Reading a Binder Through Its Replacements: A DUF1553 Domain-Containing Protein from Planctomycetales

The target was a DUF1553 domain-containing protein from Planctomycetales, and the binder was a minibinder of 83 residues.

Target sequence: MKERTKDNPIANASNRILMATNDNSKAVETAYLTIFSRLPSKRELKHFQQRLQQSTGRKRSNAMNDLFWILLNSTEFSWNH
Starting binder sequence: SEEEDIDRIIDEAFADPDVQEALRMAGMSGKDVEKMKKKERKRLKKAIKLAIKRMGPSPSVRELLKLLIIMTLIFKAKKILNN

Computed backbone of the complex, before any changes:
């Protein structure tokens, strides 16, 4: 089932980041800064850069969306900030 | 100043209708919201400064950061609601 981008703020944010930059490291760093208030580690950055690099078009948008969902559902985010 | 611009980004994110609705649905009073806003401002100031430095200052980056803050606030409110 396809969710509308307008009704899903995470998908909207993912698309906006990918439109704002072609640099995958900047995209991943911005997500971490916004969600965790820190930069990703070298391992975290490499991991998500590879996932974005291996994806194109809609798959790339979905990979960025998956990144947000992973971070937002993580134990680190679940800690009351 | 840059600090004032960052504060405005955060203020605008909290003023977003979708954020306000999500916070209301989570049962947060105006006092609760102001307390959360004070805590989040402290947390987000450093992060937003660093993001602007890496992405460059521009209206489009400003809007992107505001959208990202809105997203996190809605998600936090939904976690509170489901508590």

Every structure and every outcome described here was computed, not measured, so whether any of these designs really binds is unknown.

The first candidate carried the replacement R54S in helix 3 of the binder. In the starting design, which was the first incumbent, R54 packed against E29 and L39 of the target and formed a salt bridge with E29. The modelled interface came out about level with the incumbent's, so the starting design stayed in place. S54 kept only faint contact with the target's E29, L33 and L39, and the salt bridge was gone. Elsewhere, the binder's D16 and D18 gained salt bridges with the target's R16. Those new charge pairs may have offset the lost one, which would fit a result that hardly moved.

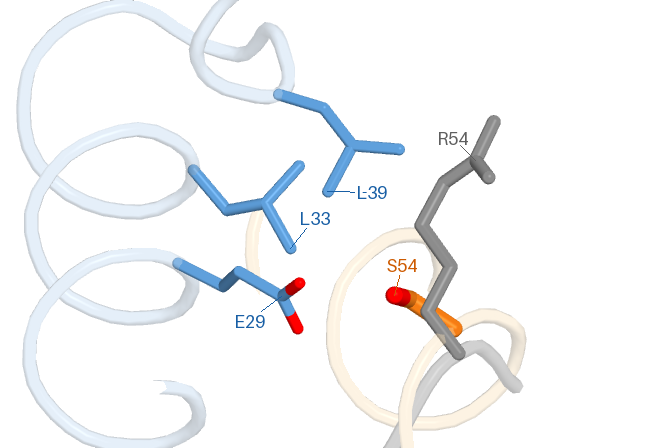
R54S in close-up, with the old side chain in gray (the old binder laid onto the new pose), the new one in orange, and the target's E29, L33 and L39 in blue. Dashes in these pictures mark polar contacts in a single prediction; the text goes by what most predictions agree on, which may be fewer bonds.

The next candidate tested L68A in helix 4. The binder's L68 packed against I17, T34 and F68 of the target. With alanine there, the modelled interface improved by a large margin, and L68A was carried forward in a new incumbent. A68 still touched the target's T34 and F68 but no longer I17. Around it, the binder's D16 formed a salt bridge with the target's R16, while D18 packed on P9 and hydrogen-bonded to N12. A few contacts made by the binder's L64, M71 and T72 disappeared. A likely reading is that the smaller side chain relieved crowding and let the helix sit better, though the contacts alone don't prove it.

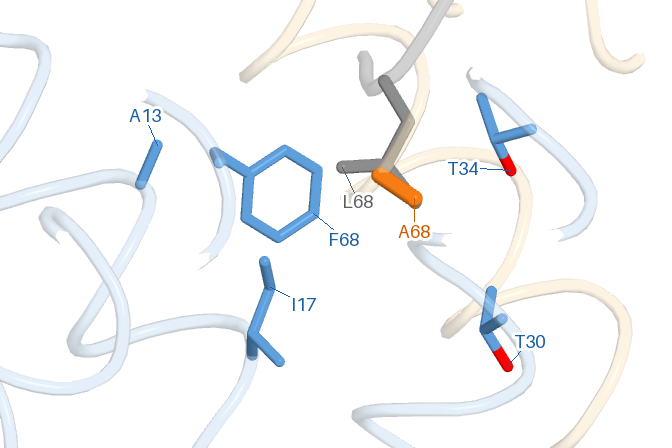
L68A in close-up, with the target's A13, I17, T30, T34 and F68.

The same position was then changed again, this time by A68I. In the incumbent, A68 rested on the target's T34 and F68. The isoleucine was computed to be unfavorable, a plain step down, and the incumbent kept its alanine. I68 actually touched more of the target than A68 had: I17, T30, A31, T34 and F68. The binder's A47 and M55 also picked up contacts with T34 and T30. More contact therefore did not bring a better prediction, and bulk at this position again looks like the probable problem.

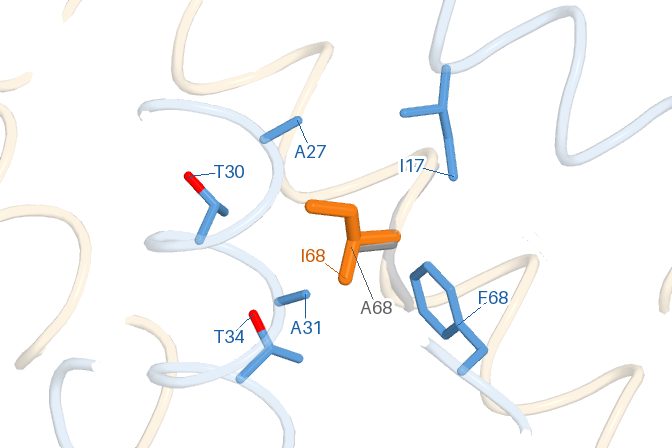
A68I in close-up, with the target's I17, A27, T30, A31, T34 and F68.

A22M came next, in helix 2 of the binder. A22 had no steady contact with the target. The replacement left the prediction about where it was, and the incumbent was kept. M22 did reach P9 of the target and packed against it. One added hydrophobic contact with a single proline was probably too small a gain to matter.

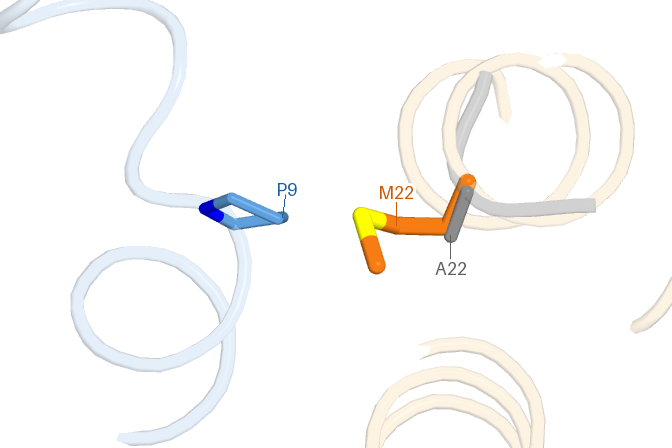
A22M in close-up, with the target's P9.

In helix 3, the candidate K39L replaced a lysine that packed against H81, near the end of the target chain. Its modelled interface was neither clearly better nor clearly worse, so K39 remained. L39 had no steady contact with the target at all. Losing the touch on H81 without a visible penalty suggests that this contact contributed little to the prediction.

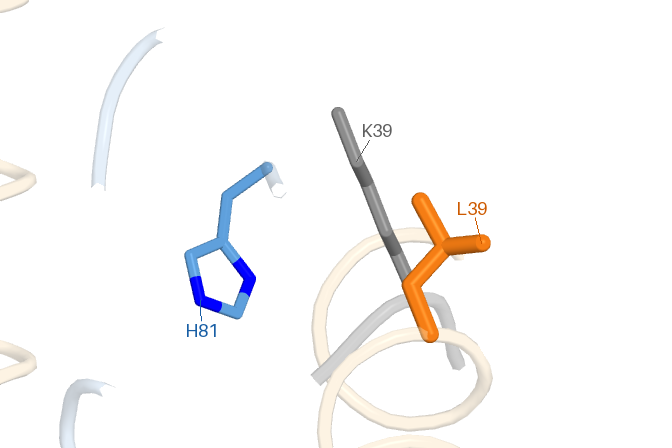
K39L in close-up, with the target's H81.

Another candidate combined three replacements in helix 4: E63F, I69T and F75H. E63 only grazed the target's A20, and I69 only grazed T34. F75 was far more engaged, packing on I10, F68, W69 and L72 of the target. The modelled interface deteriorated severely, and none of the three was kept. F63 now packed on A20, and T69 grazed T34 much as I69 had, but H75 held on to L72 alone. The binder's D18 also lost its hydrogen bond to N12, and M71 lost its contacts with I17 and N65. The more polar histidine may have suited that greasy patch poorly, but with three changes made together the blame can't be assigned.

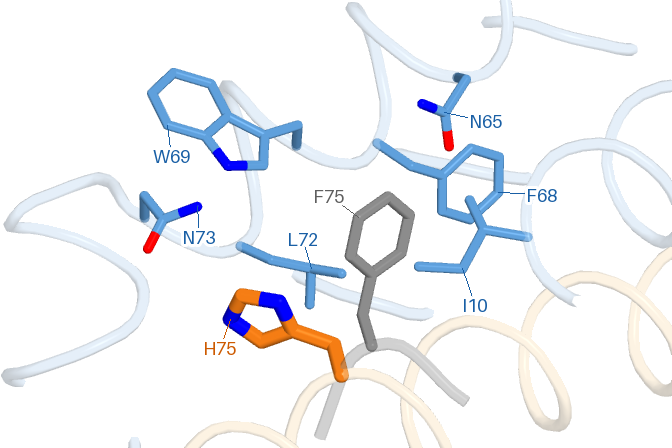
F75H in close-up, with the target's I10, N65, F68, W69, L72 and N73.

L44A addressed a leucine in helix 3 that packed on the target's T34. This single replacement was computed to be strongly unfavorable, and L44 stayed. A44 had no steady contact with the target. The side chain of the binder's R43 also lost its hydrogen bond to the backbone of T34, and M71 no longer packed on N65. Alanine is probably too short to fill the space that leucine occupied.

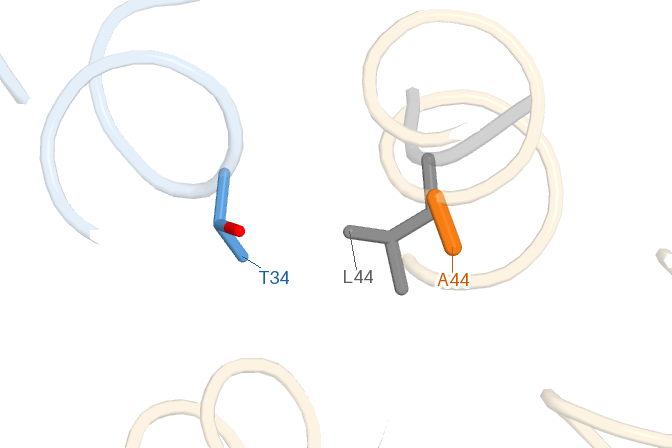
L44A in close-up, with the target's T34.

E63A followed, alone this time, in helix 4. In the incumbent, E63 brushed against A20 of the target and did little else. The prediction held steady, and the incumbent was unchanged. A63 made no steady contact with the target. Since almost nothing was there to lose, a flat result is what the contacts would lead one to expect.

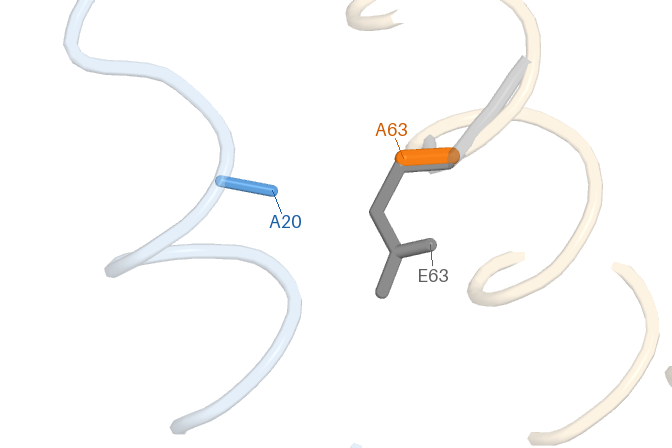
E63A in close-up, with the target's A20.

Position 44 returned with L44S, which again removed the leucine resting on the target's T34. The modelled interface deteriorated, plainly though less than with alanine, and the leucine was retained. S44 had no steady contact with the target, and the binder's M71 lost its contacts with S14, I17 and N65. Like alanine, serine is small, and it is polar as well, so the loss of a large hydrophobic side chain is the likely common cause. The contacts don't explain why serine fared better than alanine.

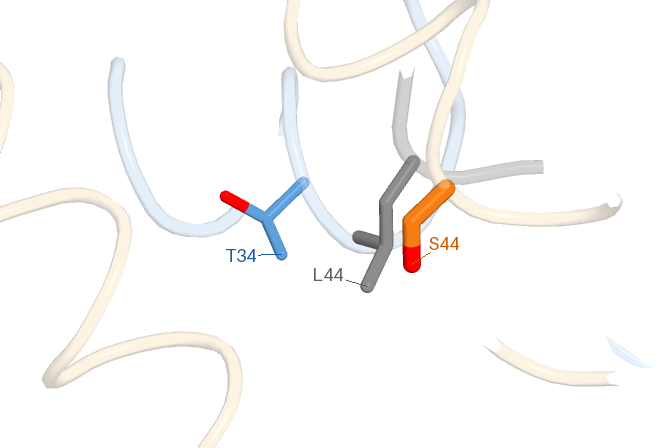
L44S in close-up, with the target's T34.

With F75G, the phenylalanine of helix 4 was replaced on its own. F75 packed on the target's I10, F68, W69 and L72. The outcome was a steep predicted decline, and F75 was kept. G75 only skimmed W69 and L72. The binder's K79 gained a hydrogen bond from its side chain to the backbone of L72, while M71 lost N65. Glycine has no side chain to cover a hydrophobic patch, and that probably accounts for much of the damage.

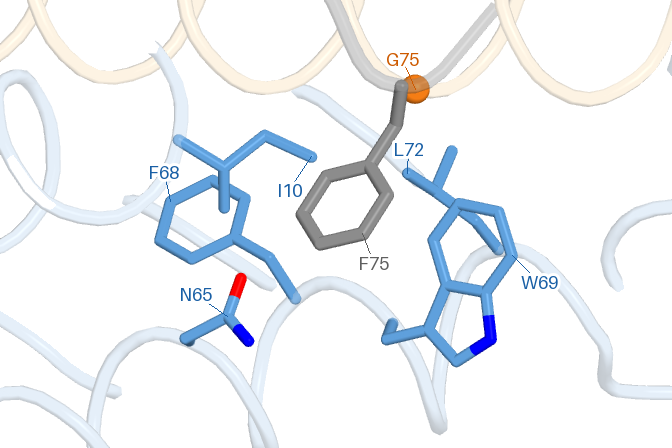
F75G in close-up, with the target's I10, N65, F68, W69 and L72.

One candidate made three replacements in helix 4 at once: L64Q, L67F and F75E. Before them, L64 packed on the target's T21, K26 and T30, L67 on R16 and I17, and F75 on I10, F68, W69 and L72. The computed result was far poorer than the incumbent, which stood. The model did not settle on a dependable placement for this binder, so its new contacts can't be read. Two hydrophobic side chains had become polar or charged, which may have weakened the helix's hold, but the three effects can't be separated here.

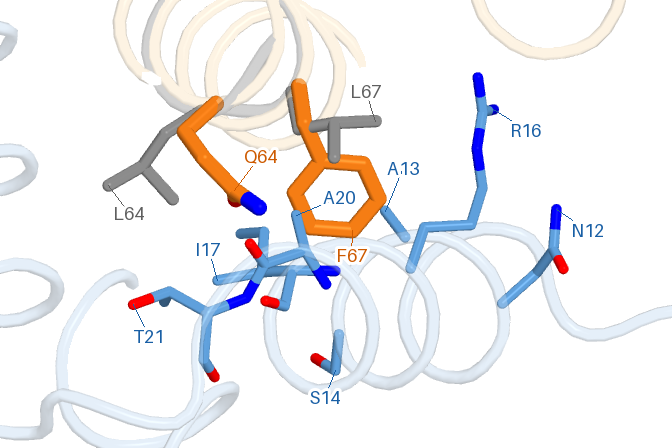
L64Q and L67F in close-up, with the variant laid onto the earlier design's pose and the target's N12, A13, S14, R16, I17, A20 and T21.

A different trio was K39E, A51Q and L64M. K39 packed on the target's H81, A51 grazed L33, and L64 packed on T21, K26 and T30. This candidate, too, was predicted to be much worse, and the incumbent held. E39 had no steady contact. Q51 packed on L33 and formed side-chain hydrogen bonds to T30 and to the backbone of K26, while M64 kept T21 and T30 but lost K26. The binder's E63 gained a salt bridge with R16, but D18 lost its hydrogen bond to N12 and M71 its contact with N65. The contacts don't explain so large a drop, and they don't show which replacement caused it.

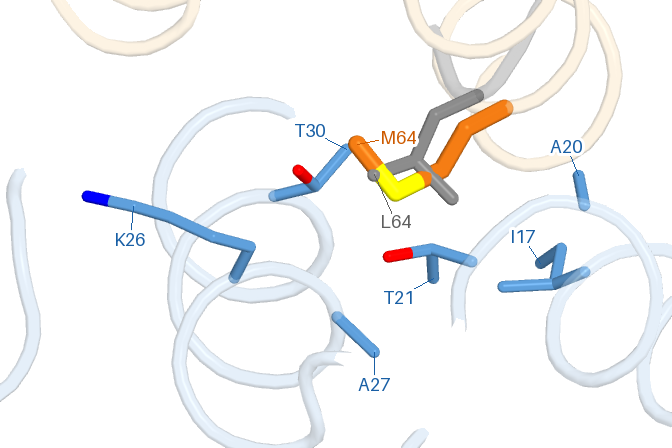
L64M in close-up, with the target's I17, A20, T21, K26, A27 and T30.

K76Q changed a lysine in helix 4 that packed on the target's F77. The predicted interface was essentially unaltered, and K76 was kept. Q76 lightly touched L72, F77 and H81. Elsewhere, the binder's D18 packed on N12 and formed a salt bridge with R16, and F75 reached N65. Swapping one long polar side chain for another seems to have been tolerated at this spot.

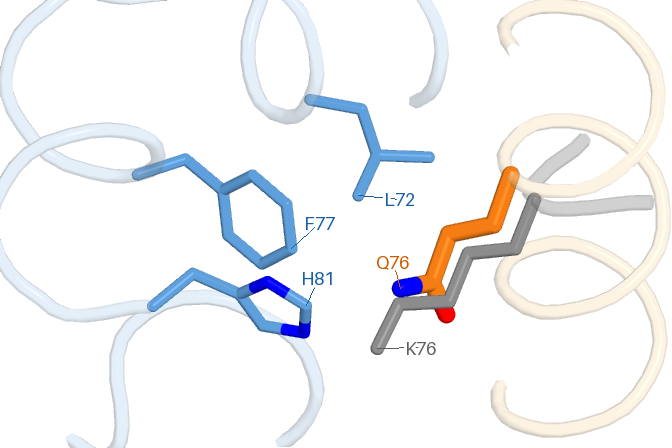
K76Q in close-up, with the target's L72, F77 and H81.

The candidate with K39W, L67F and K78F put three aromatic residues into the binder together. K39 packed on the target's H81, L67 on R16 and I17, and K78 on I10. Despite the added bulk, the modelled interface was roughly equal to the incumbent's, which was retained. W39 still packed on H81, F67 added A20 to R16 and I17, and F78 added P9 to I10. The binder's D18 also formed a salt bridge with R16, I70 packed on R16, and K79 hydrogen-bonded to the backbone of L72. The wider contact brought no predicted gain, for reasons the contacts leave open.

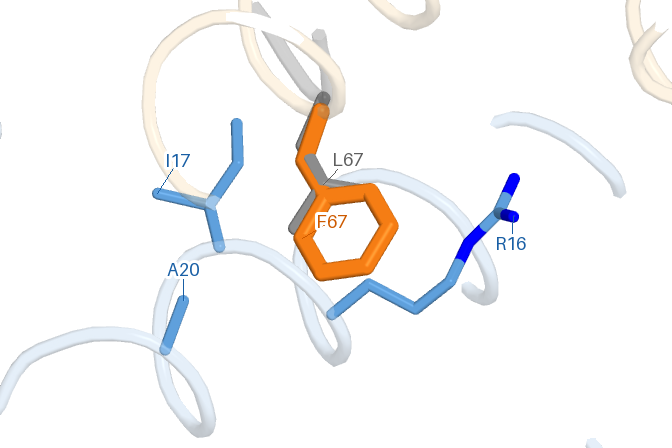
L67F in close-up, with the target's R16, I17 and A20.

R43E in helix 3 was tried together with I69D and I74V in helix 4. The side chain of R43 hydrogen-bonded to the backbone of the target's T34, I69 grazed T34, and I74 packed on P9 and I10. The combination was computed to be heavily unfavorable, and the incumbent stayed. The binder shifted its position on the target. E43 hydrogen-bonded to S37 instead, while D69 and V74 had no steady contact. The binder's D18, L64 and M71 lost contacts as well. Placing two negative charges and a shorter side chain along the interface may have contributed, but no single replacement can be held responsible.

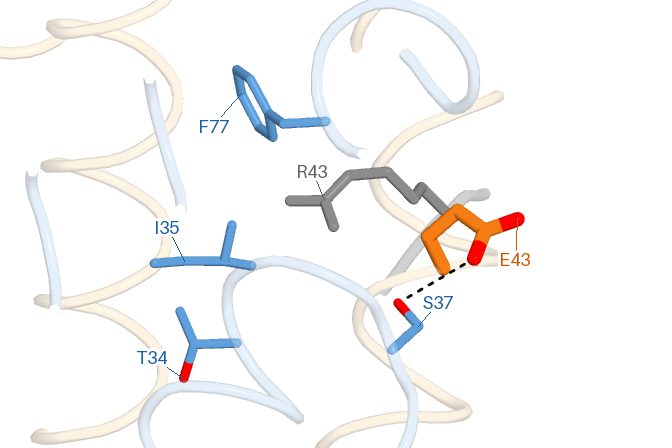
R43E in close-up, with the target's T34, I35, S37 and F77.

Three further replacements in helix 4 were made together: M71K, F75L and K78Y. M71 packed on the target's A13, S14, I17, N65 and F68, F75 on I10, F68, W69 and L72, and K78 on I10. The modelled interface improved clearly, and all three were carried forward into a new incumbent. K71 still packed on A13, I17, N65 and F68, and its side chain added hydrogen bonds to S14, N65 and the backbone of I10. L75 kept all four of F75's contacts, and Y78 added W69 to I10. The binder's K79 also hydrogen-bonded to N73. Lysine's long chain and charged end suit a patch that is partly greasy and partly polar, which may have helped, although the share owed to each replacement is unknown.

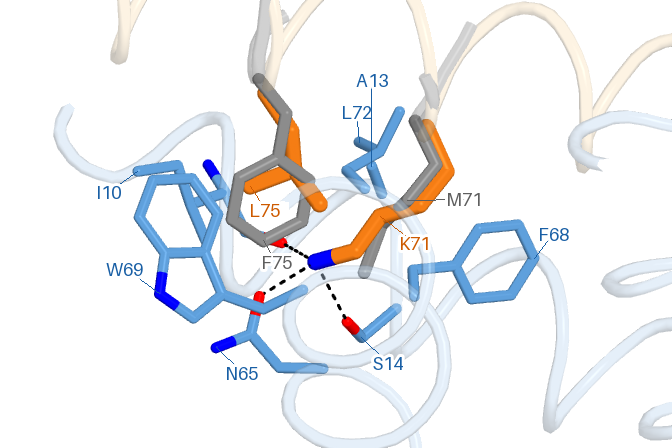
M71K and F75L in close-up, with the target's I10, A13, S14, N65, F68, W69 and L72.

That candidate was the best of the whole series. It carried L68A, M71K, F75L and K78Y, and its interface was predicted to be far better than the starting design's.

Final binder sequence: SEEEDIDRIIDEAFADPDVQEALRMAGMSGKDVEKMKKKERKRLKKAIKLAIKRMGPSPSVRELLKLAIIKTLILKAYKILNN

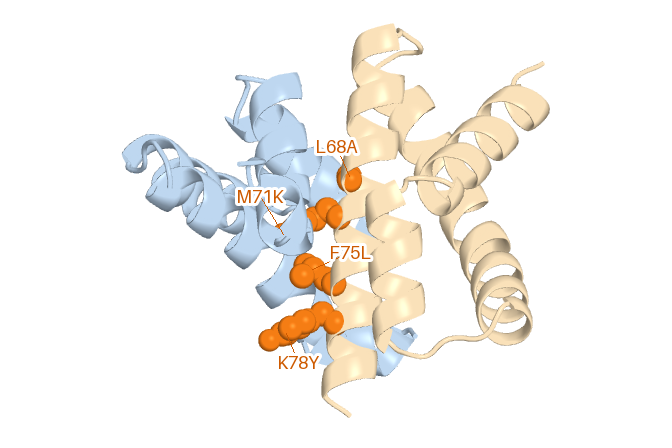
The whole final complex, with the target in pale blue, the binder in pale orange, and the side chains that differ from the start shown as orange spheres.

Taken together, the predictions favor a binder whose helix 4 lays a mostly hydrophobic face on the target's I10, I17, F68, W69 and L72. Position 75 needs a sizeable hydrophobic side chain. Glycine alone was strongly unfavorable, and histidine and glutamate appeared only in failing combinations, whereas leucine kept every contact in a successful one. Position 68 favors a small residue: alanine was predicted to be better than both leucine and isoleucine, even though isoleucine touched more of the target. In helix 3, position 44 wants leucine near T34, since both alanine and serine were unfavorable.

Polar groups appear useful where the target offers partners. Lysine at 71 and tyrosine at 78 belonged to the winning combination, though neither was tested alone. In the final model, the binder's D16 and D18 paired with the target's R16, and R43 hydrogen-bonded to the backbone of T34 and I35. It seems prudent to keep these, along with L64 and I74, but the evidence is indirect: the aspartates were never replaced, and the others changed only in combinations.

Positions 22, 39, 54, 63 and 76 each accepted a single replacement with little predicted effect, so they look like poor places to seek large gains. What to avoid is clearer: shortening the hydrophobic anchors at 44 and 75, adding bulk at 68, and assuming that more contacts must mean a better interface.